# Shaping a helical minibinder against a SnoaL-like domain

The starting design is a 94-residue minibinder that meets its target, a SnoaL-like domain-containing protein from Mycobacteriaceae, with three helices and a connecting loop.

Target sequence: MSSVADTVRRYVQLLGSGSADELTALFTHDATVEDPVGSGVRRGHDAIRELYRRIEKQDRAVELLSLHVNGAEAAFLARLTVITDGARISIDGIDVMAFDEHARITSMRAFWSPPG

Starting binder: SDDEEEEEEILEELLEIVEEVAKEYGDVSGELVEKMKKFARSVAKLYFLFKDNKEMAKSLLEEALDIFKKDLDNPEDIEIIEKLFEKFMERIER

In silico complex, binder last:
Amino acid sequence: MSSVADTVRRYVQLLGSGSADELTALFTHDATVEDPVGSGVRRGHDAIRELYRRIEKQDRAVELLSLHVNGAEAAFLARLTVITDGARISIDGIDVMAFDEHARITSMRAFWSPPG
Amino acid sequence: SDDEEEEEEILEELLEIVEEVAKEYGDVSGELVEKMKKFARSVAKLYFLFKDNKEMAKSLLEEALDIFKKDLDNPEDIEIIEKLFEKFMERIER
Repeated sequence: MSSVADTVRRYVQLLGSGSADELTALFTHDATVEDPVGSGVRRGHDAIRELYRRIEKQDRAVELLSLHVNGAEAAFLARLTVITDGARISIDGIDVMAFDEHARITSMRAFWSPPG
Repeated sequence: SDDEEEEEEILEELLEIVEEVAKEYGDVSGELVEKMKKFARSVAKLYFLFKDNKEMAKSLLEEALDIFKKDLDNPEDIEIIEKLFEKFMERIER
């Protein structure tokens, strides 16, 4: 039994340690991603995969801080920490997702803002 | 991929700027040059990850600058790293 909450937890796990292919597989084939909101909409697996290729080889960690699910929609707060040679930089973001009847992601809109 | 090549190209350019700034100031210690290189690597990585949100990228790069400055005691070294950051931002924003 797959649930929206299980998909969100898997997304966060994969964002922290997974490949672009693994992340993309959570989405429906015609899914949209706007990450962040205002940067334009990516539609379909090819465009979505390119977003996650940026992350997949970076030293990083991701923590799910809160998750709220209503029906086939979820909003969650996650913390991304980027580990560089000499710095650890954390950023908090809120993602809003919609899902199909199989708990695959049909849309995602991400909100994150500058620290401080 | 094209993304990996872009990050590497940015880093190479930032490392050239490290050399330029070190030459401009003359007697820059080897220890400071190594910190400048670490800063360049951090800037390249953070910029690459967040380039689709320029306001966020700038803020994260400024936070990185603050982190690197906290490790420096000498006012001249702080001035050098600030100049380096200025040149990094000029390159990134073109």

The binder's first helix reaches target Lys57 and Gln58. Its second lies across a target helix bearing Arg54 and Ile55 and a strand bearing Leu80, Val82 and Thr84. Its third covers target Ile89, Ile91 and the loop from Trp112 to Pro115.

All structures and effects on binding here are computed by a model, not measured. Each trial mutates the incumbent, the best binder so far.

## The second and third helices

Is p.Ser42Ala with p.Ser59Tyr beneficial, detrimental or neutral? Neutral, by prediction. Alanine still touches target Thr84 but lacks the hydroxyl that hydrogen-bonded to it and to the Asp85 backbone. Tyrosine extends from target Pro114 to Pro115, which binder Leu60 releases. The changes may offset each other, or each may matter little.

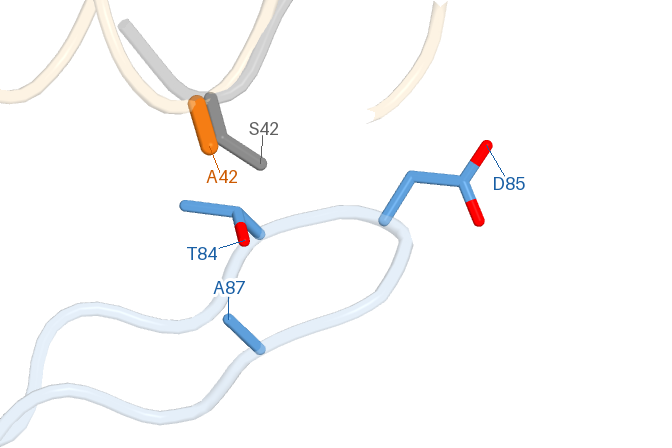
The p.Ser42Ala site beside target Thr84 and Asp85, with the old side chain gray, the new one orange and target residues blue. These views use one predicted model apiece and draw its polar contacts as dashes; the description keeps to bonds found in a majority of the models.

Do p.Phe50Gly, p.Met56Phe, p.Glu63Gln and p.Ala64Gly together do anything to binding? Yes, they greatly weaken it in the model. Glycine at 50 removes the ring that lay against target Leu80, Val82 and Ile91, and Phe56 misses methionine's contacts with target Ser113 and Pro114. Gln63 gains a hydrogen bond to the target Ser90 backbone, but the lost hydrophobic packing probably outweighs it.

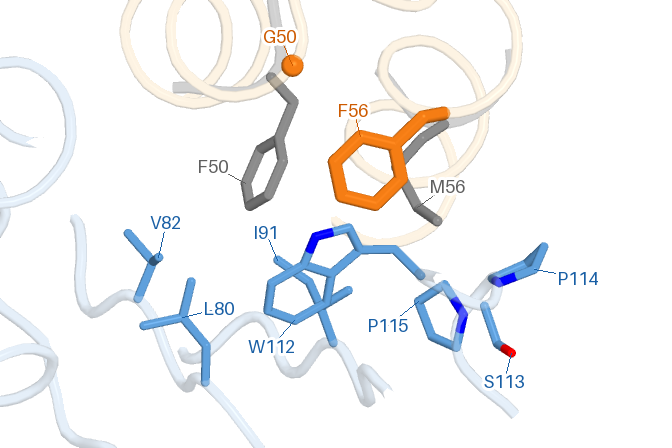
The p.Met56Phe and p.Phe50Gly sites among target Leu80, Val82, Ile91 and Trp112.

Is p.Leu46Gln with p.Ala64Val worth synthesizing for tighter binding? No, it is expected to bind worse. Leu46 nestled against target Val82 and Ile89, whereas glutamine only brushes the surface, and binder Phe50 loses Leu80 and Val82. Val64, like alanine, hardly reaches target Ile89. A polar amide plausibly suits this greasy patch poorly.

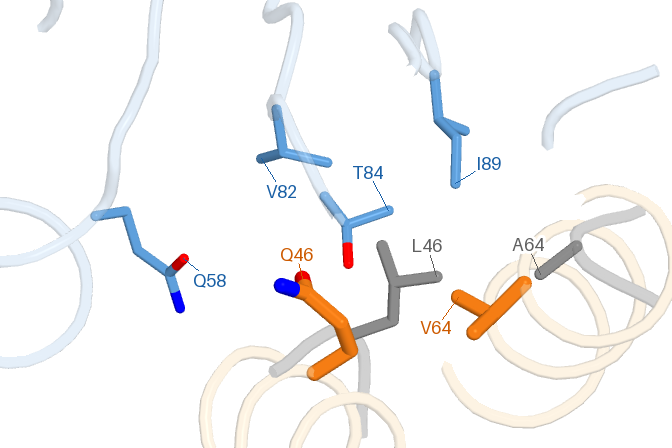
The p.Leu46Gln and p.Ala64Val sites near target Val82, Thr84 and Ile89.

Is the set p.Glu7Ser, p.Arg41Tyr, p.Phe48Asn and p.Ser59Gln an upgrade? No, a predicted downgrade. In order, the mutations give up a hydrogen bond to target Gln58, a salt bridge to Asp85, and most of the packing on Arg54 and on Pro114. With so much lost together, none can be singled out.

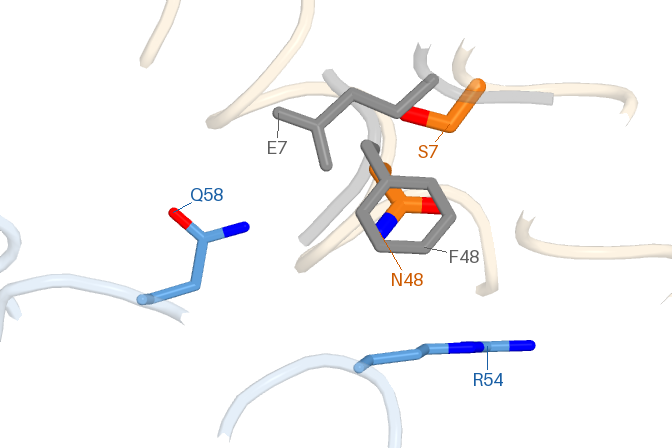
The p.Phe48Asn and p.Glu7Ser sites beside target Arg54 and Gln58.

Would you call p.Glu55Ala beneficial, detrimental or neutral? It is computed to be neutral. Both side chains merely graze target Pro114, so this glutamate seems to contribute little, and the starting design remains the incumbent.

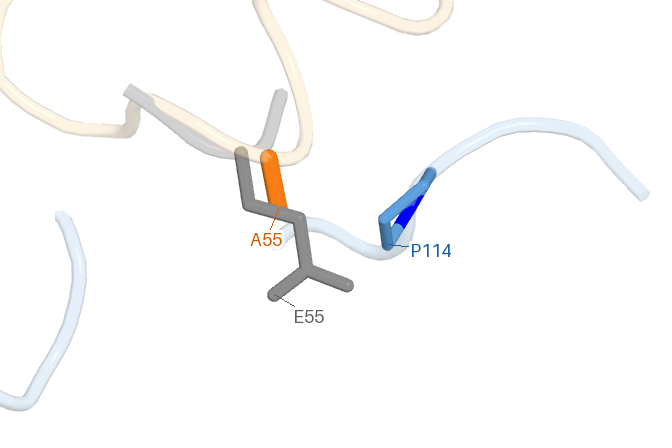
The p.Glu55Ala site next to target Pro114.

Does p.Leu49Glu with p.Ser59Ala affect binding at all? Yes, predicted binding is much weaker. Leu49 filled the space among target Arg54, Ile55, Gln58 and Val82, and glutamate keeps only Ile55. Since Ala59 still rests on target Pro114, the likelier cause is a charge placed where hydrocarbon fitted.

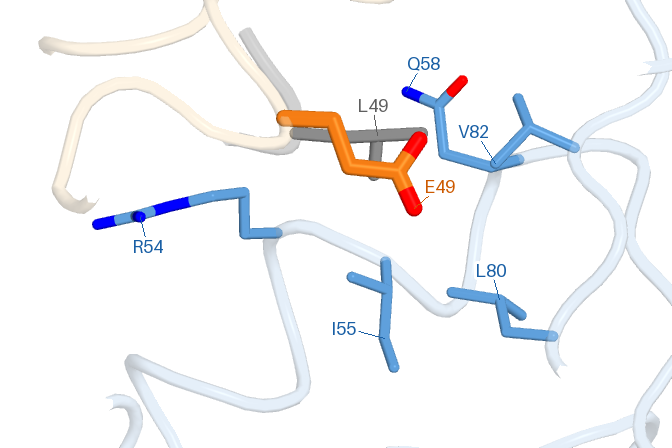
The p.Leu49Glu site among target Arg54, Ile55, Gln58 and Val82.

Should you synthesize p.Lys38His with p.Leu49Ser for a tighter binder? No, it is predicted to bind far worse, and the model cannot place it reliably. Lys38 had leaned on target Asp85. Small, polar serine would presumably leave leucine's space by target Ile55 and Val82 unfilled.

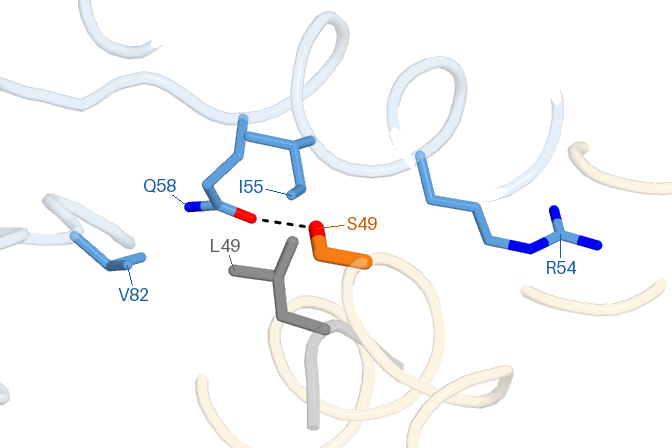
The p.Leu49Ser site with target Arg54, Ile55, Gln58 and Val82.

Do p.Glu7Gln, p.Ser42Tyr, p.Leu49Gln and p.Glu63Lys make an upgrade? No, a steep predicted downgrade, with no dependable pose to inspect. Position 49 again turns polar, tyrosine may crowd target Thr84, and the charge beside target Ile89 reverses. Any of these could contribute.

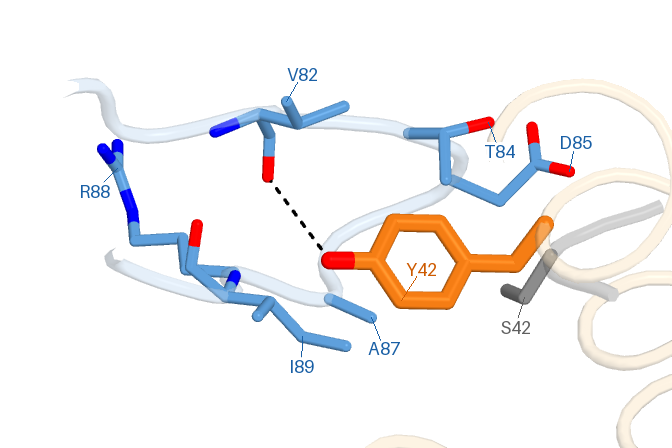
The p.Ser42Tyr site near target Thr84, Asp85 and Ala87.

## The binder's N-terminus

Is p.Asp2Arg helpful, harmful or neutral? The prediction is neutral. Neither residue holds a lasting contact with the target, which may be why reversing the charge matters so little.

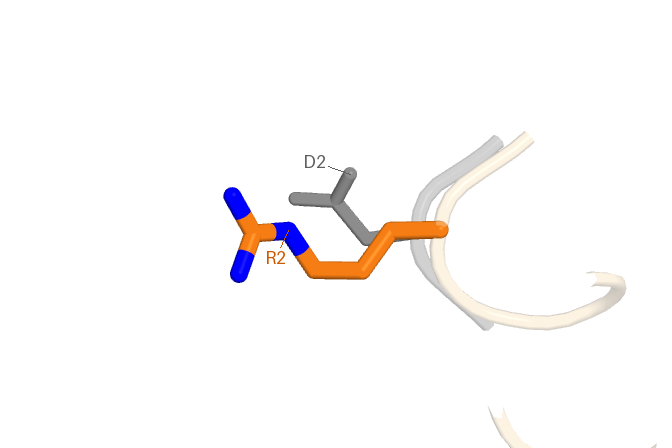
The p.Asp2Arg site, with no target residue near enough to draw.

Does p.Asp3Trp with p.Glu4Gly change binding? Not really, according to the model. Tryptophan removes a negative charge near target Glu50 and lies against Arg53, while glycine forfeits the salt bridge to target Lys57. A gain and a loss may cancel here.

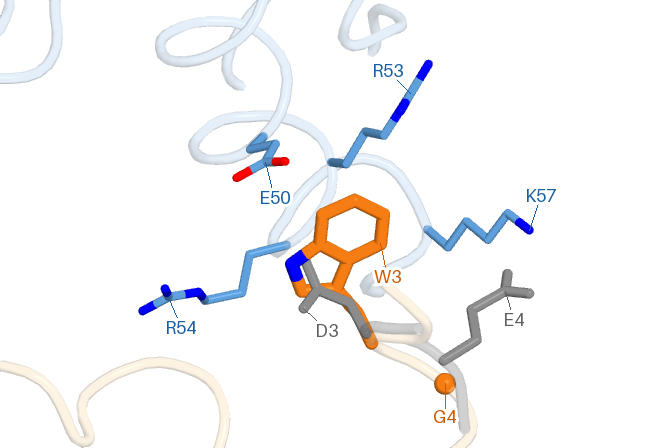
The p.Asp3Trp and p.Glu4Gly sites facing target Glu50, Arg53 and Lys57.

## The hydrophobic center and its borders

Is a variant with p.Asp3Thr, p.Ser42His, p.Phe50Trp and p.Lys51Tyr worth making? No, its expected binding is far worse, and its position on the target is uncertain. Thr3 and Tyr51 remove like charges near target Glu50 and Arg54, so suspicion falls more on the extra bulk at 42 and 50, where the original residues already sat against the target.

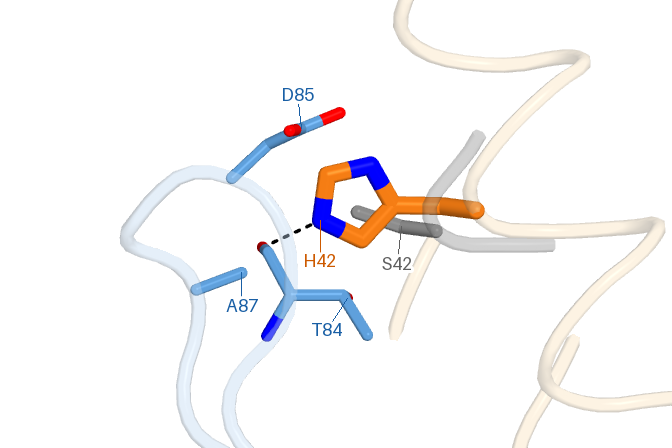
The p.Ser42His site beside target Thr84, Asp85 and Ala87.

Is combining p.Phe50Ile, p.Leu60Phe, p.Ala64Leu and p.Phe68Glu an upgrade? No, a large computed downgrade, again without a trustworthy pose. The mutations reshape the face covering target Leu80, Ile91 and Pro115 and put a charge by Gly86. Three of the four stay hydrophobic, hinting that shape may matter as well as greasiness.

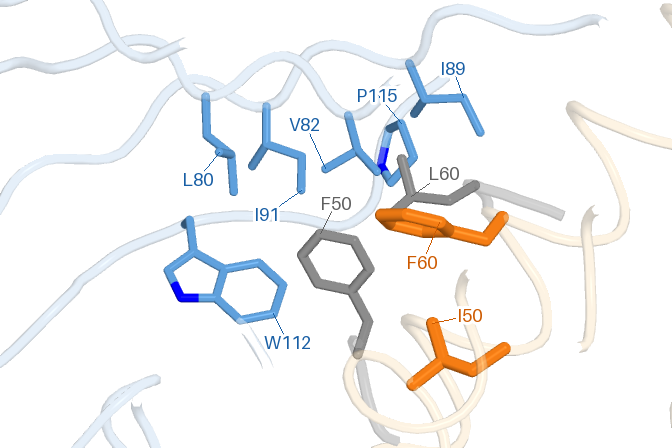
The p.Leu60Phe and p.Phe50Ile sites among target Leu80, Val82, Ile91 and Pro115.

Taken together, are p.Glu4Asp, p.Phe48Leu, p.Leu49Ile and p.Ser59Ala beneficial, detrimental or neutral? Neutral in the model. Asp4 preserves the salt bridge to target Lys57, and Ile49 retains Ile55, Gln58 and Val82, though Leu48 only skims Arg54. Isoleucine, with leucine's size and character, appears an acceptable substitute. Ala59 is tolerated too, strengthening the earlier case against Glu49.

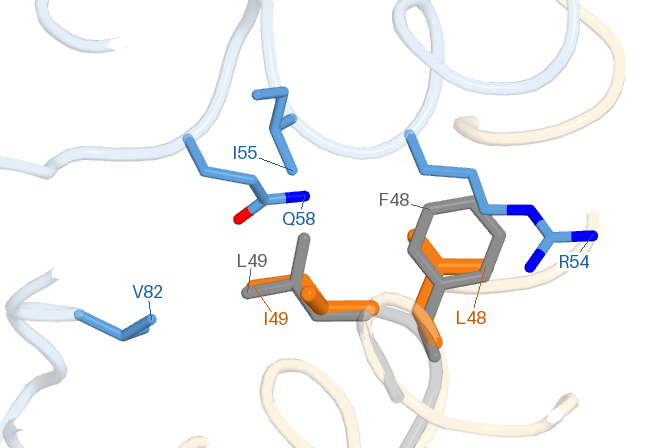
The p.Leu49Ile and p.Phe48Leu sites with target Arg54, Ile55, Gln58 and Val82.

Does p.Ser42Asp with p.Phe50Trp do anything to binding? Yes, it sharply weakens the modelled interaction. Asp42 loses the hydrogen bond to target Thr84 and brings a negative charge near Asp85, while still bonding to that residue's backbone. Trp50 trades target Val82 for Trp112. Either repulsion or an oversized ring could be responsible.

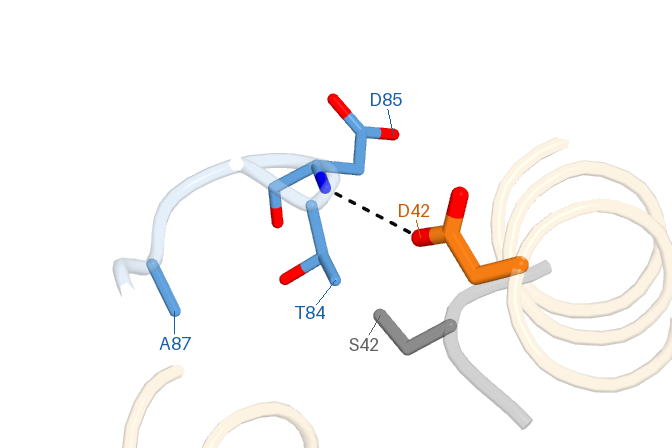
The p.Ser42Asp site next to target Thr84 and Asp85.

Is p.Lys51Gln with p.Ser59Tyr worth synthesizing? Yes, likely so: predicted binding improves, and this becomes the incumbent. Glutamine removes a positive charge from the binder's loop near target Arg54, and tyrosine covers both target Pro114 and Pro115, as aromatic rings often do with prolines. Tyr59 brought no net gain alongside Ala42, so relieved repulsion may be important, but neither mutation is tested alone.

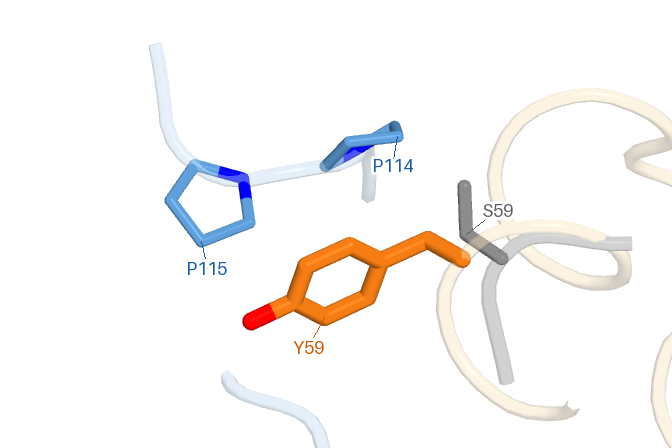
The p.Ser59Tyr site against target Pro114 and Pro115.

Are p.Lys38Tyr, p.Ser42His, p.Leu49Trp and p.Glu63Phe an upgrade on this incumbent? No, a severe predicted downgrade, with no reliable placement. All four introduce rings, and those at 42 and 49 may be too large for the spaces by target Thr84 and Val82.

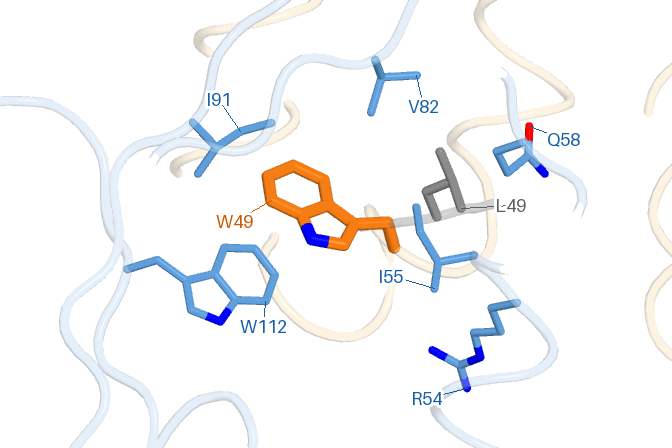
The p.Leu49Trp variant laid onto the earlier design's pose, near target Arg54, Ile55, Gln58 and Val82.

## Around target Arg54 and Gln58

Is p.Glu7Leu beneficial, detrimental or neutral? Beneficial, by prediction, so Leu7 joins Gln51 and Tyr59 in the incumbent. Leucine gives up the hydrogen bond to target Gln58 and scarcely touches it, so its own contacts do not explain the gain. Binder Lys45 shifts from Gln58 to pack on target Val82 and bond with the Asp59 and Ile83 backbones, suggesting an indirect effect.

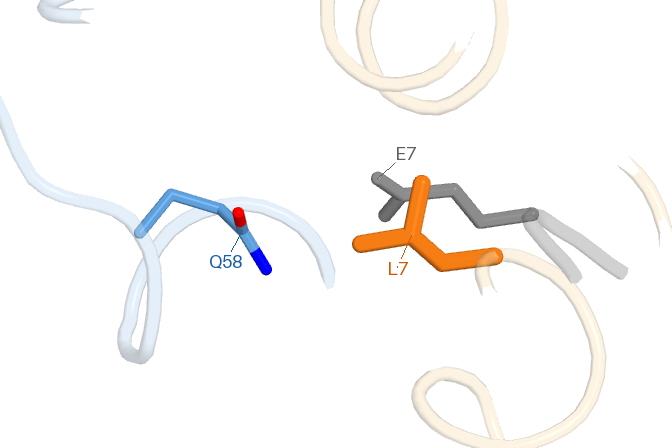
The p.Glu7Leu site beside target Gln58.

Does p.Leu49Tyr with p.Leu60Asn alter binding? Yes, it is expected to weaken greatly. Tyr49 keeps only target Gln58, losing Arg54, Ile55 and Val82, while polar Asn60 moves from target Ile91 to Ile89. A rigid ring seems to fit poorly at 49, although asparagine may share the blame.

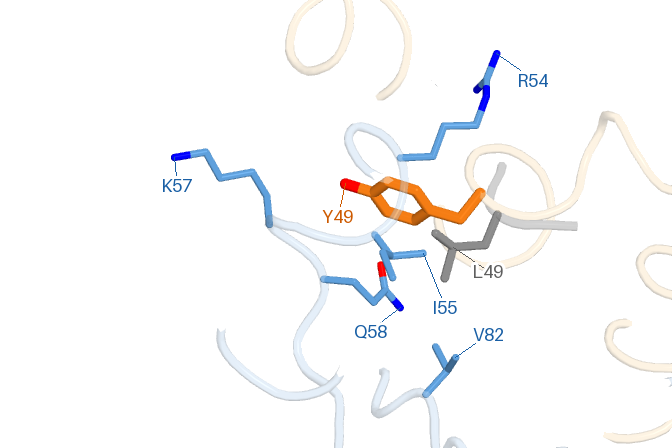
The p.Leu49Tyr site among target Arg54, Ile55, Gln58 and Val82.

Is the variant with p.Asp2Arg, p.Asp3Gln, p.Phe48His and p.Leu49Ile worth synthesizing? Yes, it is predicted to bind better and becomes the incumbent. Gln3 hydrogen-bonds to target Glu50, which aspartate's charge would repel, and lies along Arg53 and Arg54. His48 stays against target Arg54, Ile49 keeps Gln58 and Val82, and Arg2 just reaches Glu50. Gln3 is a plausible contributor, but the four share the credit.

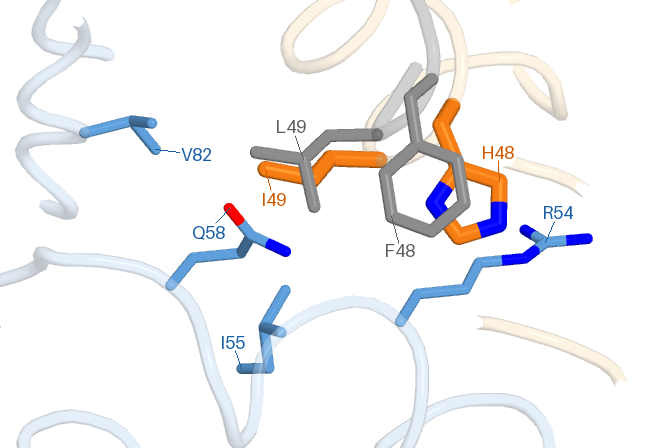
The p.Leu49Ile and p.Phe48His sites by target Arg54, Gln58 and Val82.

## The whole interface

The best design carries p.Asp2Arg, p.Asp3Gln, p.Glu7Leu, p.Phe48His, p.Leu49Ile, p.Lys51Gln and p.Ser59Tyr. Its interface is confidently modelled, and it is predicted to bind far better than the start.

Final binder: SRQEEELEEILEELLEIVEEVAKEYGDVSGELVEKMKKFARSVAKLYHIFQDNKEMAKYLLEEALDIFKKDLDNPEDIEIIEKLFEKFMERIER

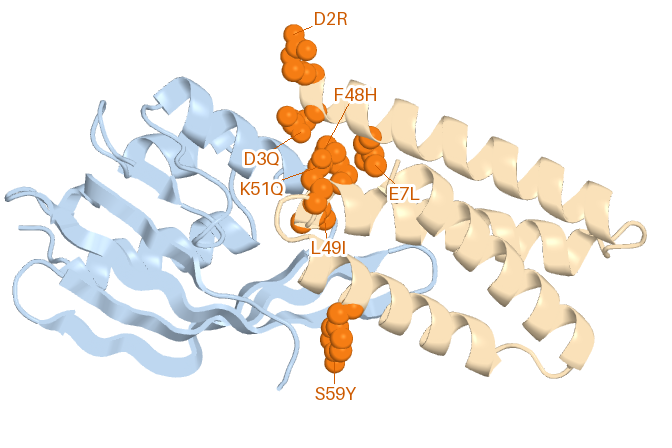
The final complex, with the target pale blue, the binder pale orange and side chains that differ from the start as orange spheres.

The predictions favor a closely fitted hydrophobic center over target Leu80, Val82, Ile89 and Ile91, supplied by binder Leu46, Phe50, Met56 and Leu60, with leucine or isoleucine at 49. Every variant with a polar, charged or aromatic residue at 49 fares far worse, as does every one replacing Phe50, though all carry other mutations. Position 42 seems best kept small and uncharged beside target Thr84 and Asp85.

Around that center, the predictions favor leucine at binder position 7, a ring at 48 against target Arg54, and tyrosine at 59 over target Pro114 and Pro115. The best design keeps salt bridges from binder Glu4 to target Lys57, Arg41 to Asp85, and Asp52 to Arg42 and Arg54. It avoids like charges facing target Glu50 and Arg54 by using neutral glutamines at 3 and 51.